# Side-chain edits in a minibinder against an ABC-three component protein

The target was an ABC-three component systems C-terminal domain-containing protein from Enterobacterales, possibly a single domain of it.

Target sequence: MFSKQDQSHNNIKNGSVVGGNQYNHTTNIVRSSNRTLDRLYQKLSEEEIVANDQDFCDKLKHYLATNTNPDIRDLATKLEDSDRSDLIYFATDLKEKAFKAILKCQSSKTAQEIYALILDKIHTDFSLKVTPFIQRDDDRIIVDERISLILENISEILGDNLLELTEKDLLGLLYFLGGNCHIRWDKC

Starting minibinder, 67 residues: SMTKKEYYKPLNKVWLAAFETGKETDDIKEKFEKVPDILQTKQGPLTDEERKEINDVIEEAKEILAQ

Computed backbone of the complex, before any changes:
Amino acid sequence: MFSKQDQSHNNIKNGSVVGGNQYNHTTNIVRSSNRTLDRLYQKLSEEEIVANDQDFCDKLKHYLATNTNPDIRDLATKLEDSDRSDLIYFATDLKEKAFKAILKCQSSKTAQEIYALILDKIHTDFSLKVTPFIQRDDDRIIVDERISLILENISEILGDNLLELTEKDLLGLLYFLGGNCHIRWDKC
Amino acid sequence: SMTKKEYYKPLNKVWLAAFETGKETDDIKEKFEKVPDILQTKQGPLTDEERKEINDVIEEAKEILAQ
């Protein structure tokens, strides 16, 4: 409701500060290392549905649009080409769930910004921390361990997130990026 | 006899057809959840019973997609 977080639990009637003494959570908040994300969570928790543009923000539209990247293969083809045919059912199911989750946030600009930030982070981390192992022609086991590591790190950055995103949801977002030509598992 | 890896081709073909045509109902998903578990966790060669189970899922999915 109003308190920054988890509080009070709905009892302000006596002017008591039970919820107001929410543990001064701004102290040592550097734990997430992402103050933009913390602000967005607060804004989301306080957000009222206001008749704004129901369209997606520009950043999220970028990820929803057809990619003009030279690698135009769909997700299933990318997985097949990287000897990951065993993952195709799993990945397409998770990608579709991620896409539907993004579509459900069409009425919340704050949720859209959070998703865009997560997608940016996944794409950047994959490019910097996973792609070099792919281009070095490392075994799938090594590459997939690196993928697991970036998802764990992003999950830690998200913290107790109001969107309730799990690591499986983050993997779905990663596969969503794979289907939109932003990510690949095979060597160039 | 087909190997475990060779079964992914026909499985993926019917699954992707369901996904692309919007026919990935709960019934089809349930069938495809069981088969990948067999292929991914089973040690050693597939038994005749496991092969029949996988082939039955593929054919049942094809029948659903043909409707």

The site was mostly helical. The target's Ile88, Tyr89, Phe90 and Thr92 offered packing surface amid the acidic Asp83, Asp86, Asp93 and Glu96, and two binder helices lay against this patch. All structures and binding effects here were predicted by computation, not measured. Each mutant was built on the running best, initially the starting design, and compared with it.

## Lysine 5 to aspartate and glutamate 33 to proline

The binder's Lys5, in helix 1, formed a salt bridge with target Asp83, while Glu33, in helix 2, lay against target Tyr89. Predicted affinity went down, and no reliable pose emerged. Charge reversal or a proline-distorted helix could each have been responsible.

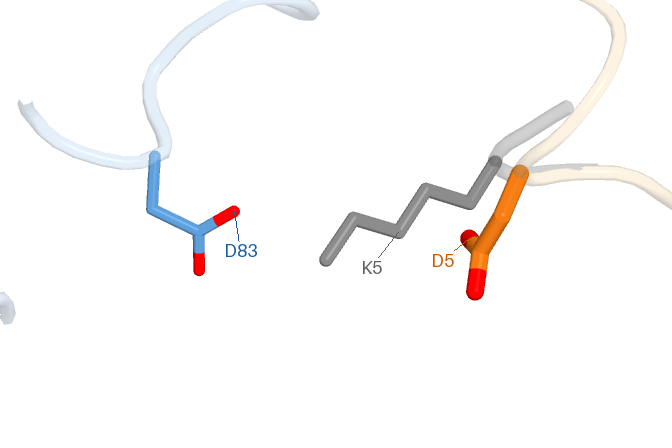
Lysine 5 to aspartate on the earlier pose near target Asp83, with the old side chain gray, the new one orange and target residues blue. Here and below, any dashes link polar atoms that lie close in one sampled model; the discussion ignores those that don't recur across predictions.

## Tryptophan 15 to alanine

Trp15, in binder helix 1, rested on target Tyr89 and hydrogen-bonded to target Thr92. With alanine, modelled binding dropped. The binder's placement became uncertain, suggesting that this design relied on the indole's contacts.

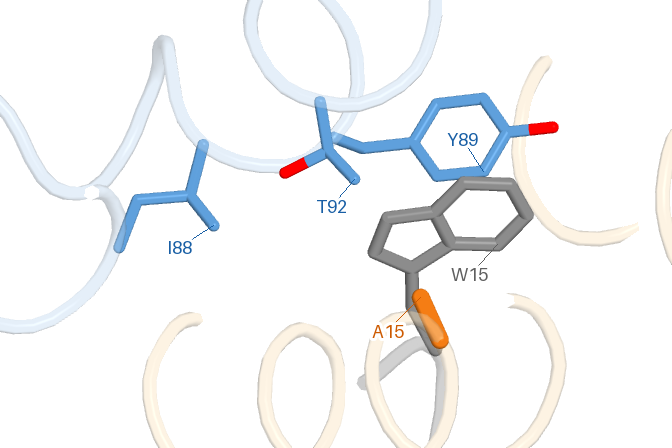
Tryptophan 15 to alanine, with target Ile88, Tyr89 and Thr92.

## Leucine 16 to valine

Leu16, also in helix 1, touched the target's Ala76 and Ile88. Valine hurt predicted binding and left no dependable pose. Shorter and less suited to helices, it may have failed to reach this nonpolar surface.

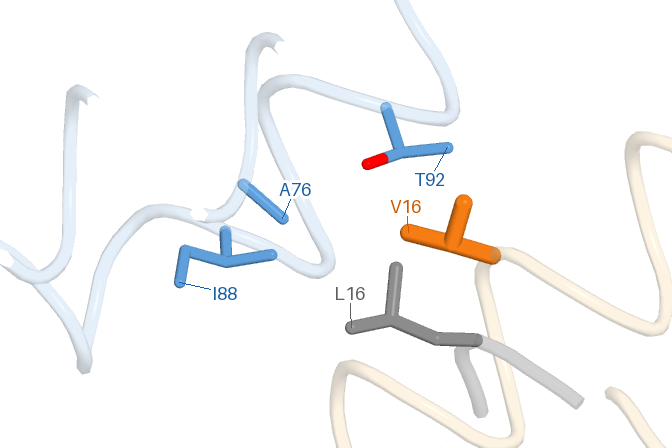
Leucine 16 to valine, with target Ala76, Ile88 and Thr92.

## Phenylalanine 19 to methionine

The ring of binder Phe19, in helix 1, lay against target Glu96. The computed outcome of methionine was a large improvement, and this mutant became the running best. Met19 settled against target Thr92, and binder Glu20 no longer sat near the like-charged target Asp74. A flexible, unbranched chain probably fitted better than the ring, and reduced repulsion may have contributed.

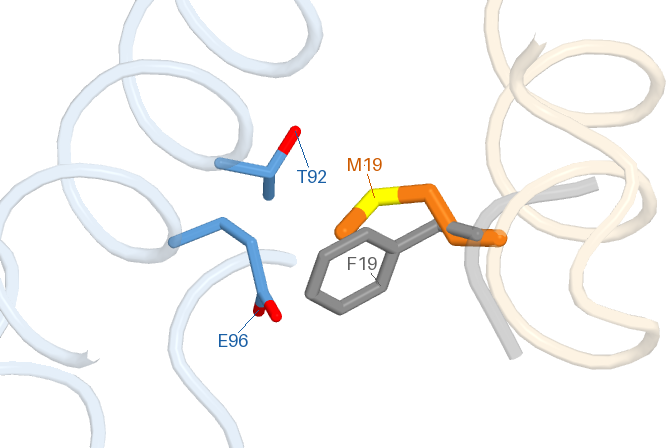
Phenylalanine 19 to methionine, with target Thr92 and Glu96.

## Tryptophan 15 to phenylalanine

Binder Trp15 still touched target Tyr89 and hydrogen-bonded to Thr92. Predicted affinity for the phenylalanine mutant fell sharply, with no trustworthy pose. Phenylalanine kept much of the bulk without the hydrogen-bond donor, perhaps a poor trade.

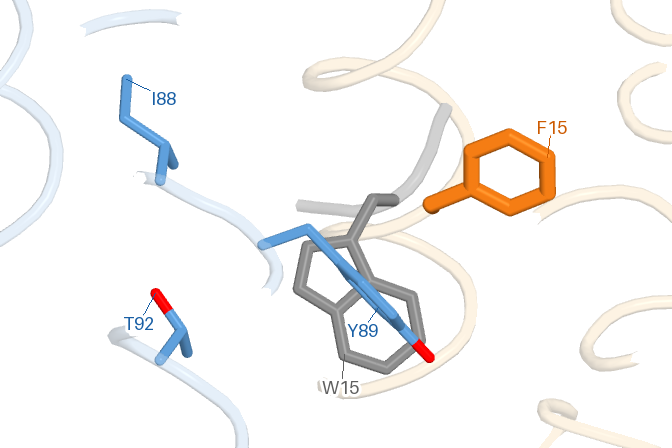
Tryptophan 15 to phenylalanine, with target Ile88, Tyr89 and Thr92.

## Methionine 19 to leucine

Binder Met19 leaned on target Thr92. With leucine, modelled binding dropped steeply, and the complex was poorly defined. Since both residues are nonpolar and similar in size, methionine's reach and flexibility probably mattered.

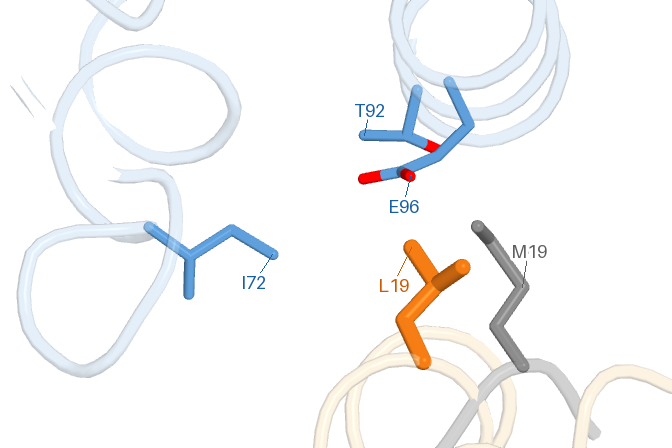
Methionine 19 to leucine, with target Ile72, Thr92 and Glu96.

## Tryptophan 15 to alanine, alongside Met19

This edit again removed the indole that met target Tyr89 and Thr92, now with Met19 one helical turn away. It helped predicted binding and was carried forward.

The pose shifted, with Ala15 still touching target Tyr89. Binder Leu16 left target Ala76 and gained Tyr89 and Thr92, while binder Met19 also reached Tyr89. Removing bulk apparently let these neighbours close in. The same edit had been unfavorable beside Phe19, so its value depended on context.

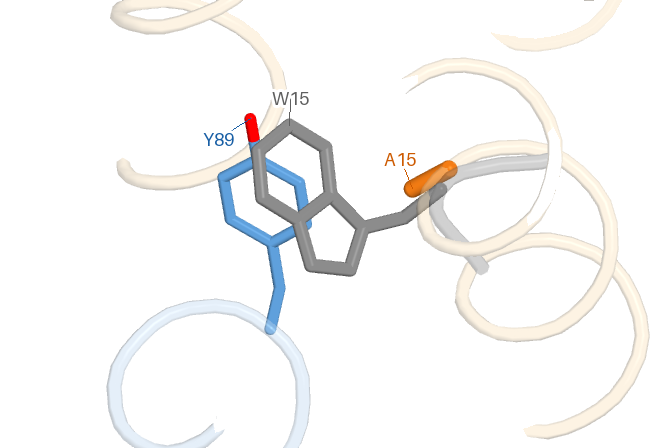
Tryptophan 15 to alanine near target Tyr89, with the old binder laid onto the new pose.

## Lysine 29 to tyrosine and aspartate 37 to alanine

In binder helix 2, Lys29 grazed target Tyr89, and Asp37 had no consistent target partner. The computed outcome was a large loss, with no settled pose. Replacing a positive charge with a ring near an acidic surface may have been costly, but neither edit was tested alone.

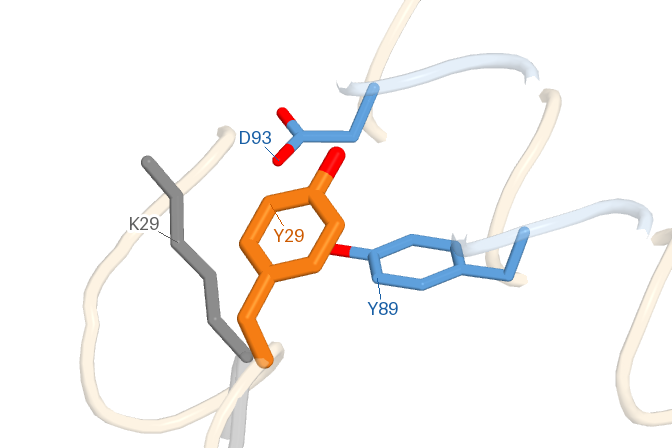
Lysine 29 to tyrosine on the earlier pose, with target Tyr89 and Asp93.

## Proline 36 to aspartate

Pro36, in binder helix 2, sat against target Asp86. Predicted affinity for the aspartate mutant went far down. Asp36 only brushed Asp86, and binder Leu16 and Glu33 lost contact with target Tyr89. Repulsion between the aspartates plausibly loosened the interface.

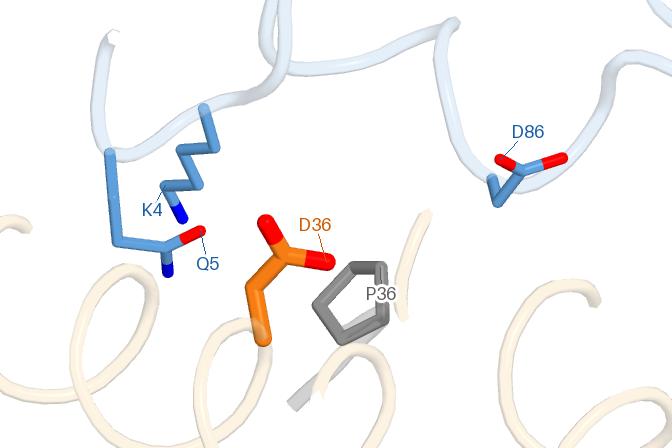
Proline 36 to aspartate, with target Lys4, Gln5 and Asp86.

## Glutamate 33 to phenylalanine

Binder Glu33 touched target Tyr89 and lay near the like-charged Asp93. With phenylalanine, modelled binding dropped. Yet Phe33 contacted target Tyr89 and Phe90, and binder Gln40 gained a hydrogen bond to target Asp86. These contacts did not explain the loss.

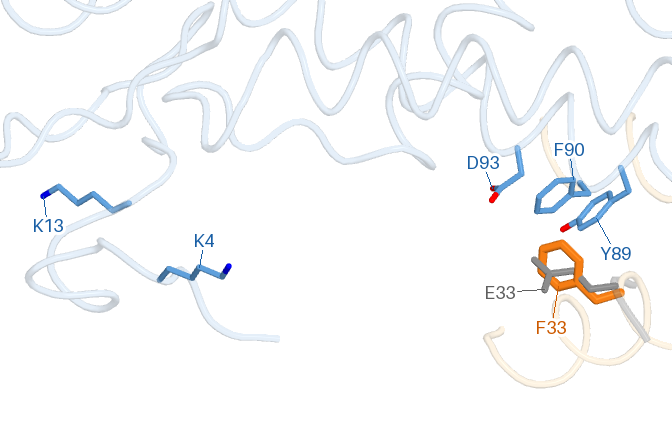
Glutamate 33 to phenylalanine, with target residues including Tyr89, Phe90 and Asp93.

## Glutamate 33 to isoleucine and aspartate 37 to glutamate

Binder Glu33 again began beside target Tyr89 and Asp93, while binder Asp37 made no lasting target contact. The pair helped predicted binding and gave the new running best. Ile33 met target Tyr89 and Phe90, and Glu37 found no regular partner. A nonpolar residue more compact than phenylalanine may have relieved repulsion while fitting the rings, although the two edits' shares could not be separated.

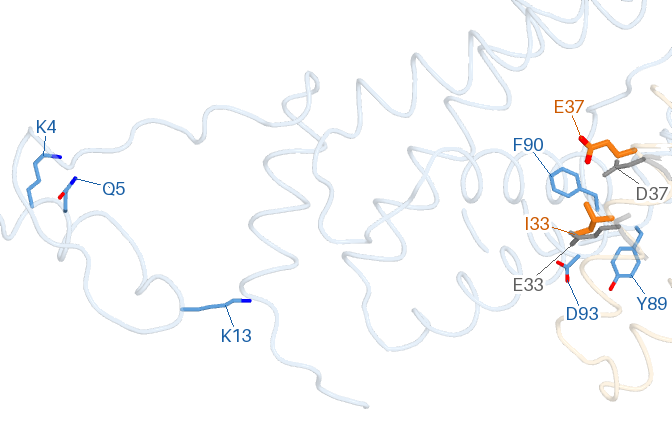
Glutamate 33 to isoleucine and aspartate 37 to glutamate, with target residues including Tyr89, Phe90 and Asp93.

## Glutamate 24 to isoleucine

From a binder loop, Glu24 lay against target Tyr89 and hydrogen-bonded to it. The computed outcome of isoleucine was a heavy loss, without a credible pose. Its side chain cannot form hydrogen bonds, which likely cost the tyrosine a polar partner.

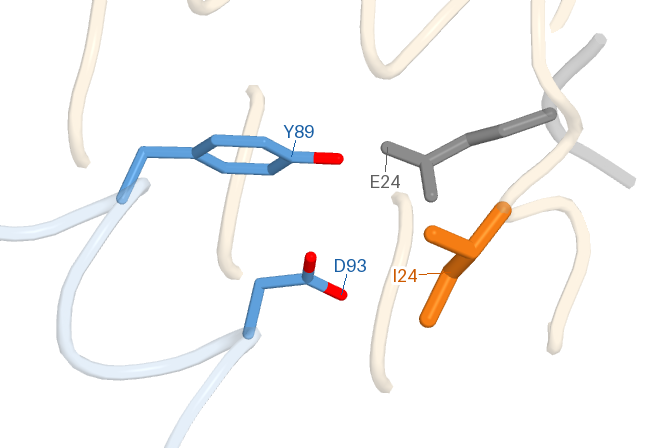
Glutamate 24 to isoleucine on the earlier pose, with target Tyr89 and Asp93.

## Proline 36 to lysine

Binder Pro36 still rested on target Asp86. Predicted affinity for the lysine mutant plunged, and its placement was unresolved. With both charges faring badly, proline's compact shape or backbone geometry seemed more important than charge pairing.

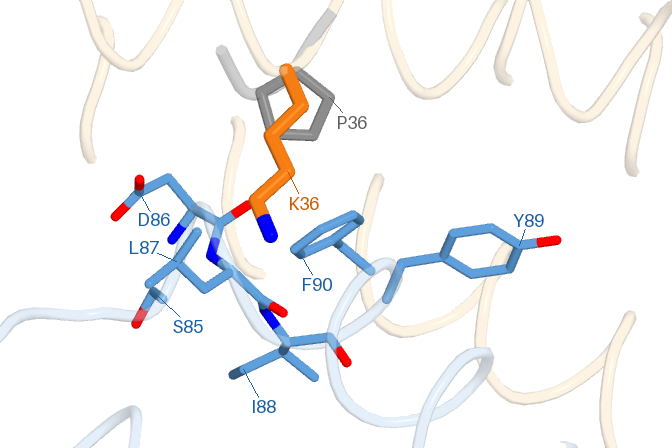
Proline 36 to lysine on the earlier pose, with target Ser85 through Phe90.

## Phenylalanine 32 to leucine and proline 36 to phenylalanine

In binder helix 2, Phe32 contacted target Tyr89 and Pro36 contacted target Asp86. With both replaced, modelled binding dropped. Leu32 kept its partner and Phe36 reached target Tyr89 and Phe90, but Tyr89 lost its packing with binder Leu16 and Ile33 and a hydrogen bond with binder Lys29. The new ring may have displaced better contacts, though leucine could also have contributed.

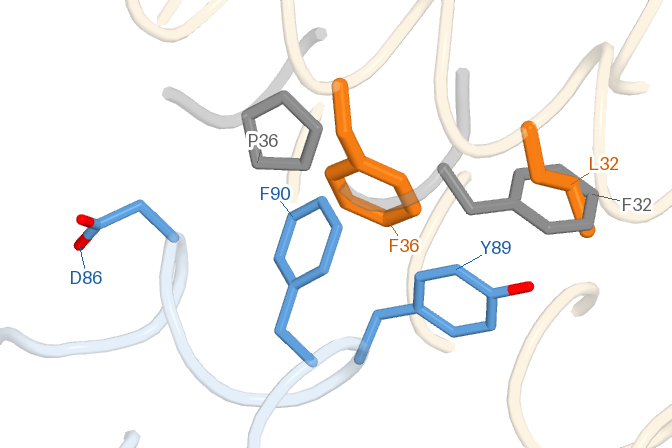
Phenylalanine 32 to leucine and proline 36 to phenylalanine, with target Asp86, Tyr89 and Phe90.

## Isoleucine 33 to proline

Binder Ile33 lay across target Tyr89 and Phe90. Proline badly hurt predicted binding, leaving no convincing pose. Lacking a backbone amide hydrogen, it probably disturbed helix 2, consistent with the earlier mutant containing Pro33.

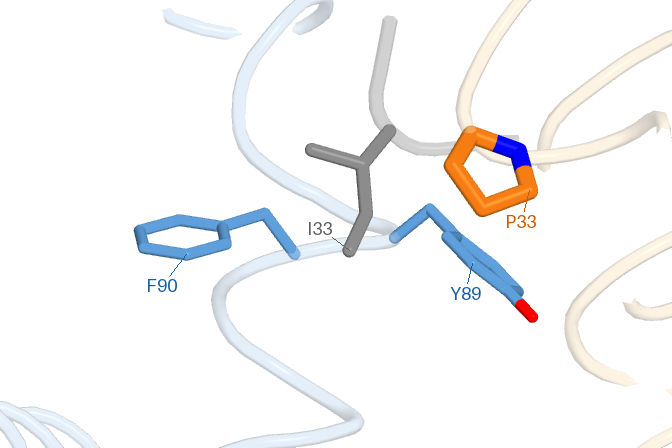
Isoleucine 33 to proline, with target Tyr89 and Phe90.

## Glutamine 40 to arginine

Gln40, in binder helix 2, touched target Asp86. The computed outcome of arginine was essentially no change, so glutamine stayed. Arg40 contacted the target's Asp86 and Arg140, where attraction to one and repulsion from the other may have cancelled.

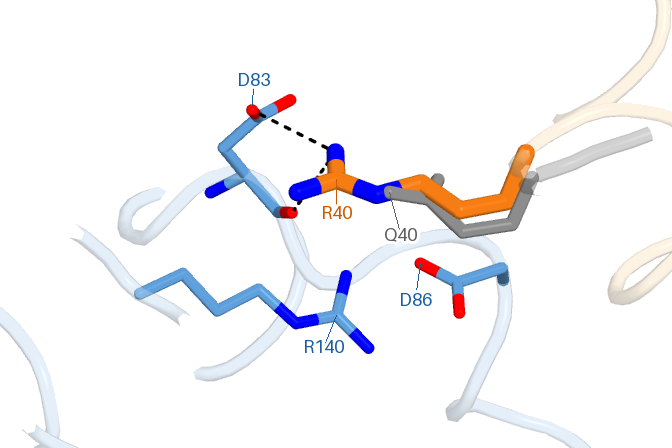
Glutamine 40 to arginine, with target Asp83, Asp86 and Arg140.

## Phenylalanine 32 to aspartate

Binder Phe32 pressed against target Tyr89. Predicted affinity for the aspartate mutant fell greatly, and no clear arrangement emerged. The edit likely sacrificed ring packing while bringing negative charge toward an acidic surface.

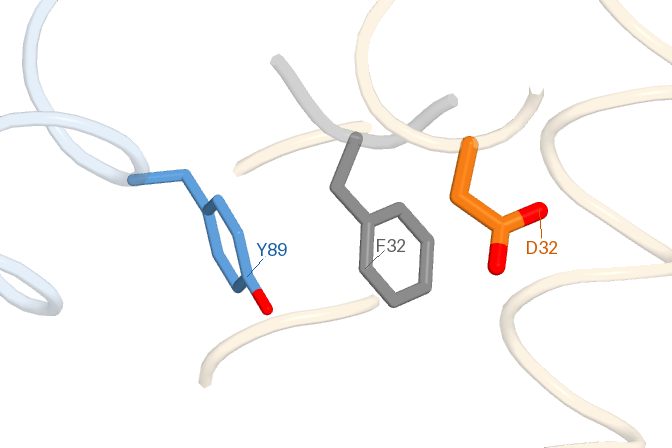
Phenylalanine 32 to aspartate on the earlier pose, with target Tyr89.

## Methionine 19 to tyrosine and phenylalanine 32 to leucine

Binder Met19 spanned target Tyr89, Thr92 and Asp93, and binder Phe32 also met Tyr89. With both edits, modelled binding dropped sharply and the pose became unreliable. A ring at position 19 may have fitted poorly, as phenylalanine had suggested, but Leu32 was never tested alone.

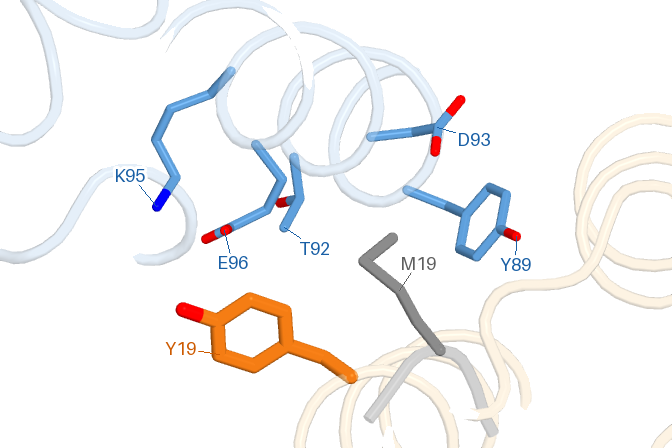
Methionine 19 to tyrosine on the earlier pose, with target residues including Tyr89, Thr92 and Asp93.

## The overall best design

The best design carried phenylalanine 19 to methionine, tryptophan 15 to alanine, glutamate 33 to isoleucine and aspartate 37 to glutamate. Its predicted binding was far better than the start's, with a confidently modelled interface.

Final sequence: SMTKKEYYKPLNKVALAAMETGKETDDIKEKFIKVPEILQTKQGPLTDEERKEINDVIEEAKEILAQ

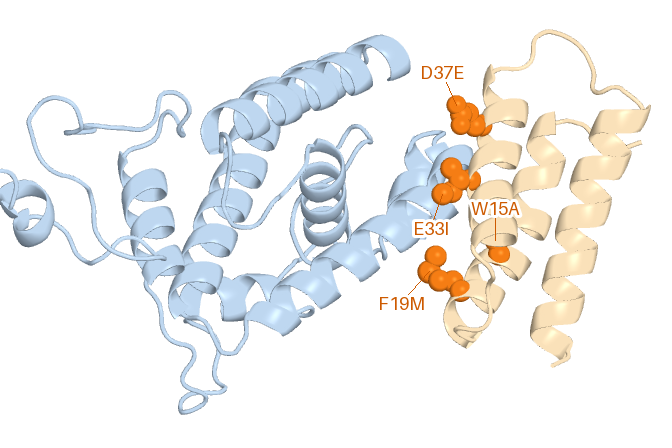
The final complex, with the target pale blue, the binder pale orange and side chains differing from the start as orange spheres.

## What this target wants from a binder

The predictions favored surrounding target Tyr89. The binder's Ala15, Leu16, Met19, Phe32 and Ile33 supplied nonpolar packing, while Glu24 and Lys29 supplied hydrogen bonds, with Lys29 also forming a salt bridge to target Asp93. Nearby, binder Tyr8, Pro36 and Gln40 covered target Asp86, and binder Asn12 hydrogen-bonded to the backbone of target Ser85.

On the binder, the predictions preferred flexible methionine at 19, small alanine at 15 once that methionine was present, leucine over valine at 16, a hydrogen-bonding side chain at 24 and proline at 36. Isoleucine suited 33, at least alongside Glu37, and 40 tolerated arginine. They argued against phenylalanine at 15, leucine or a ring at 19, aspartate at 32, proline or phenylalanine at 33, and either charge at 36.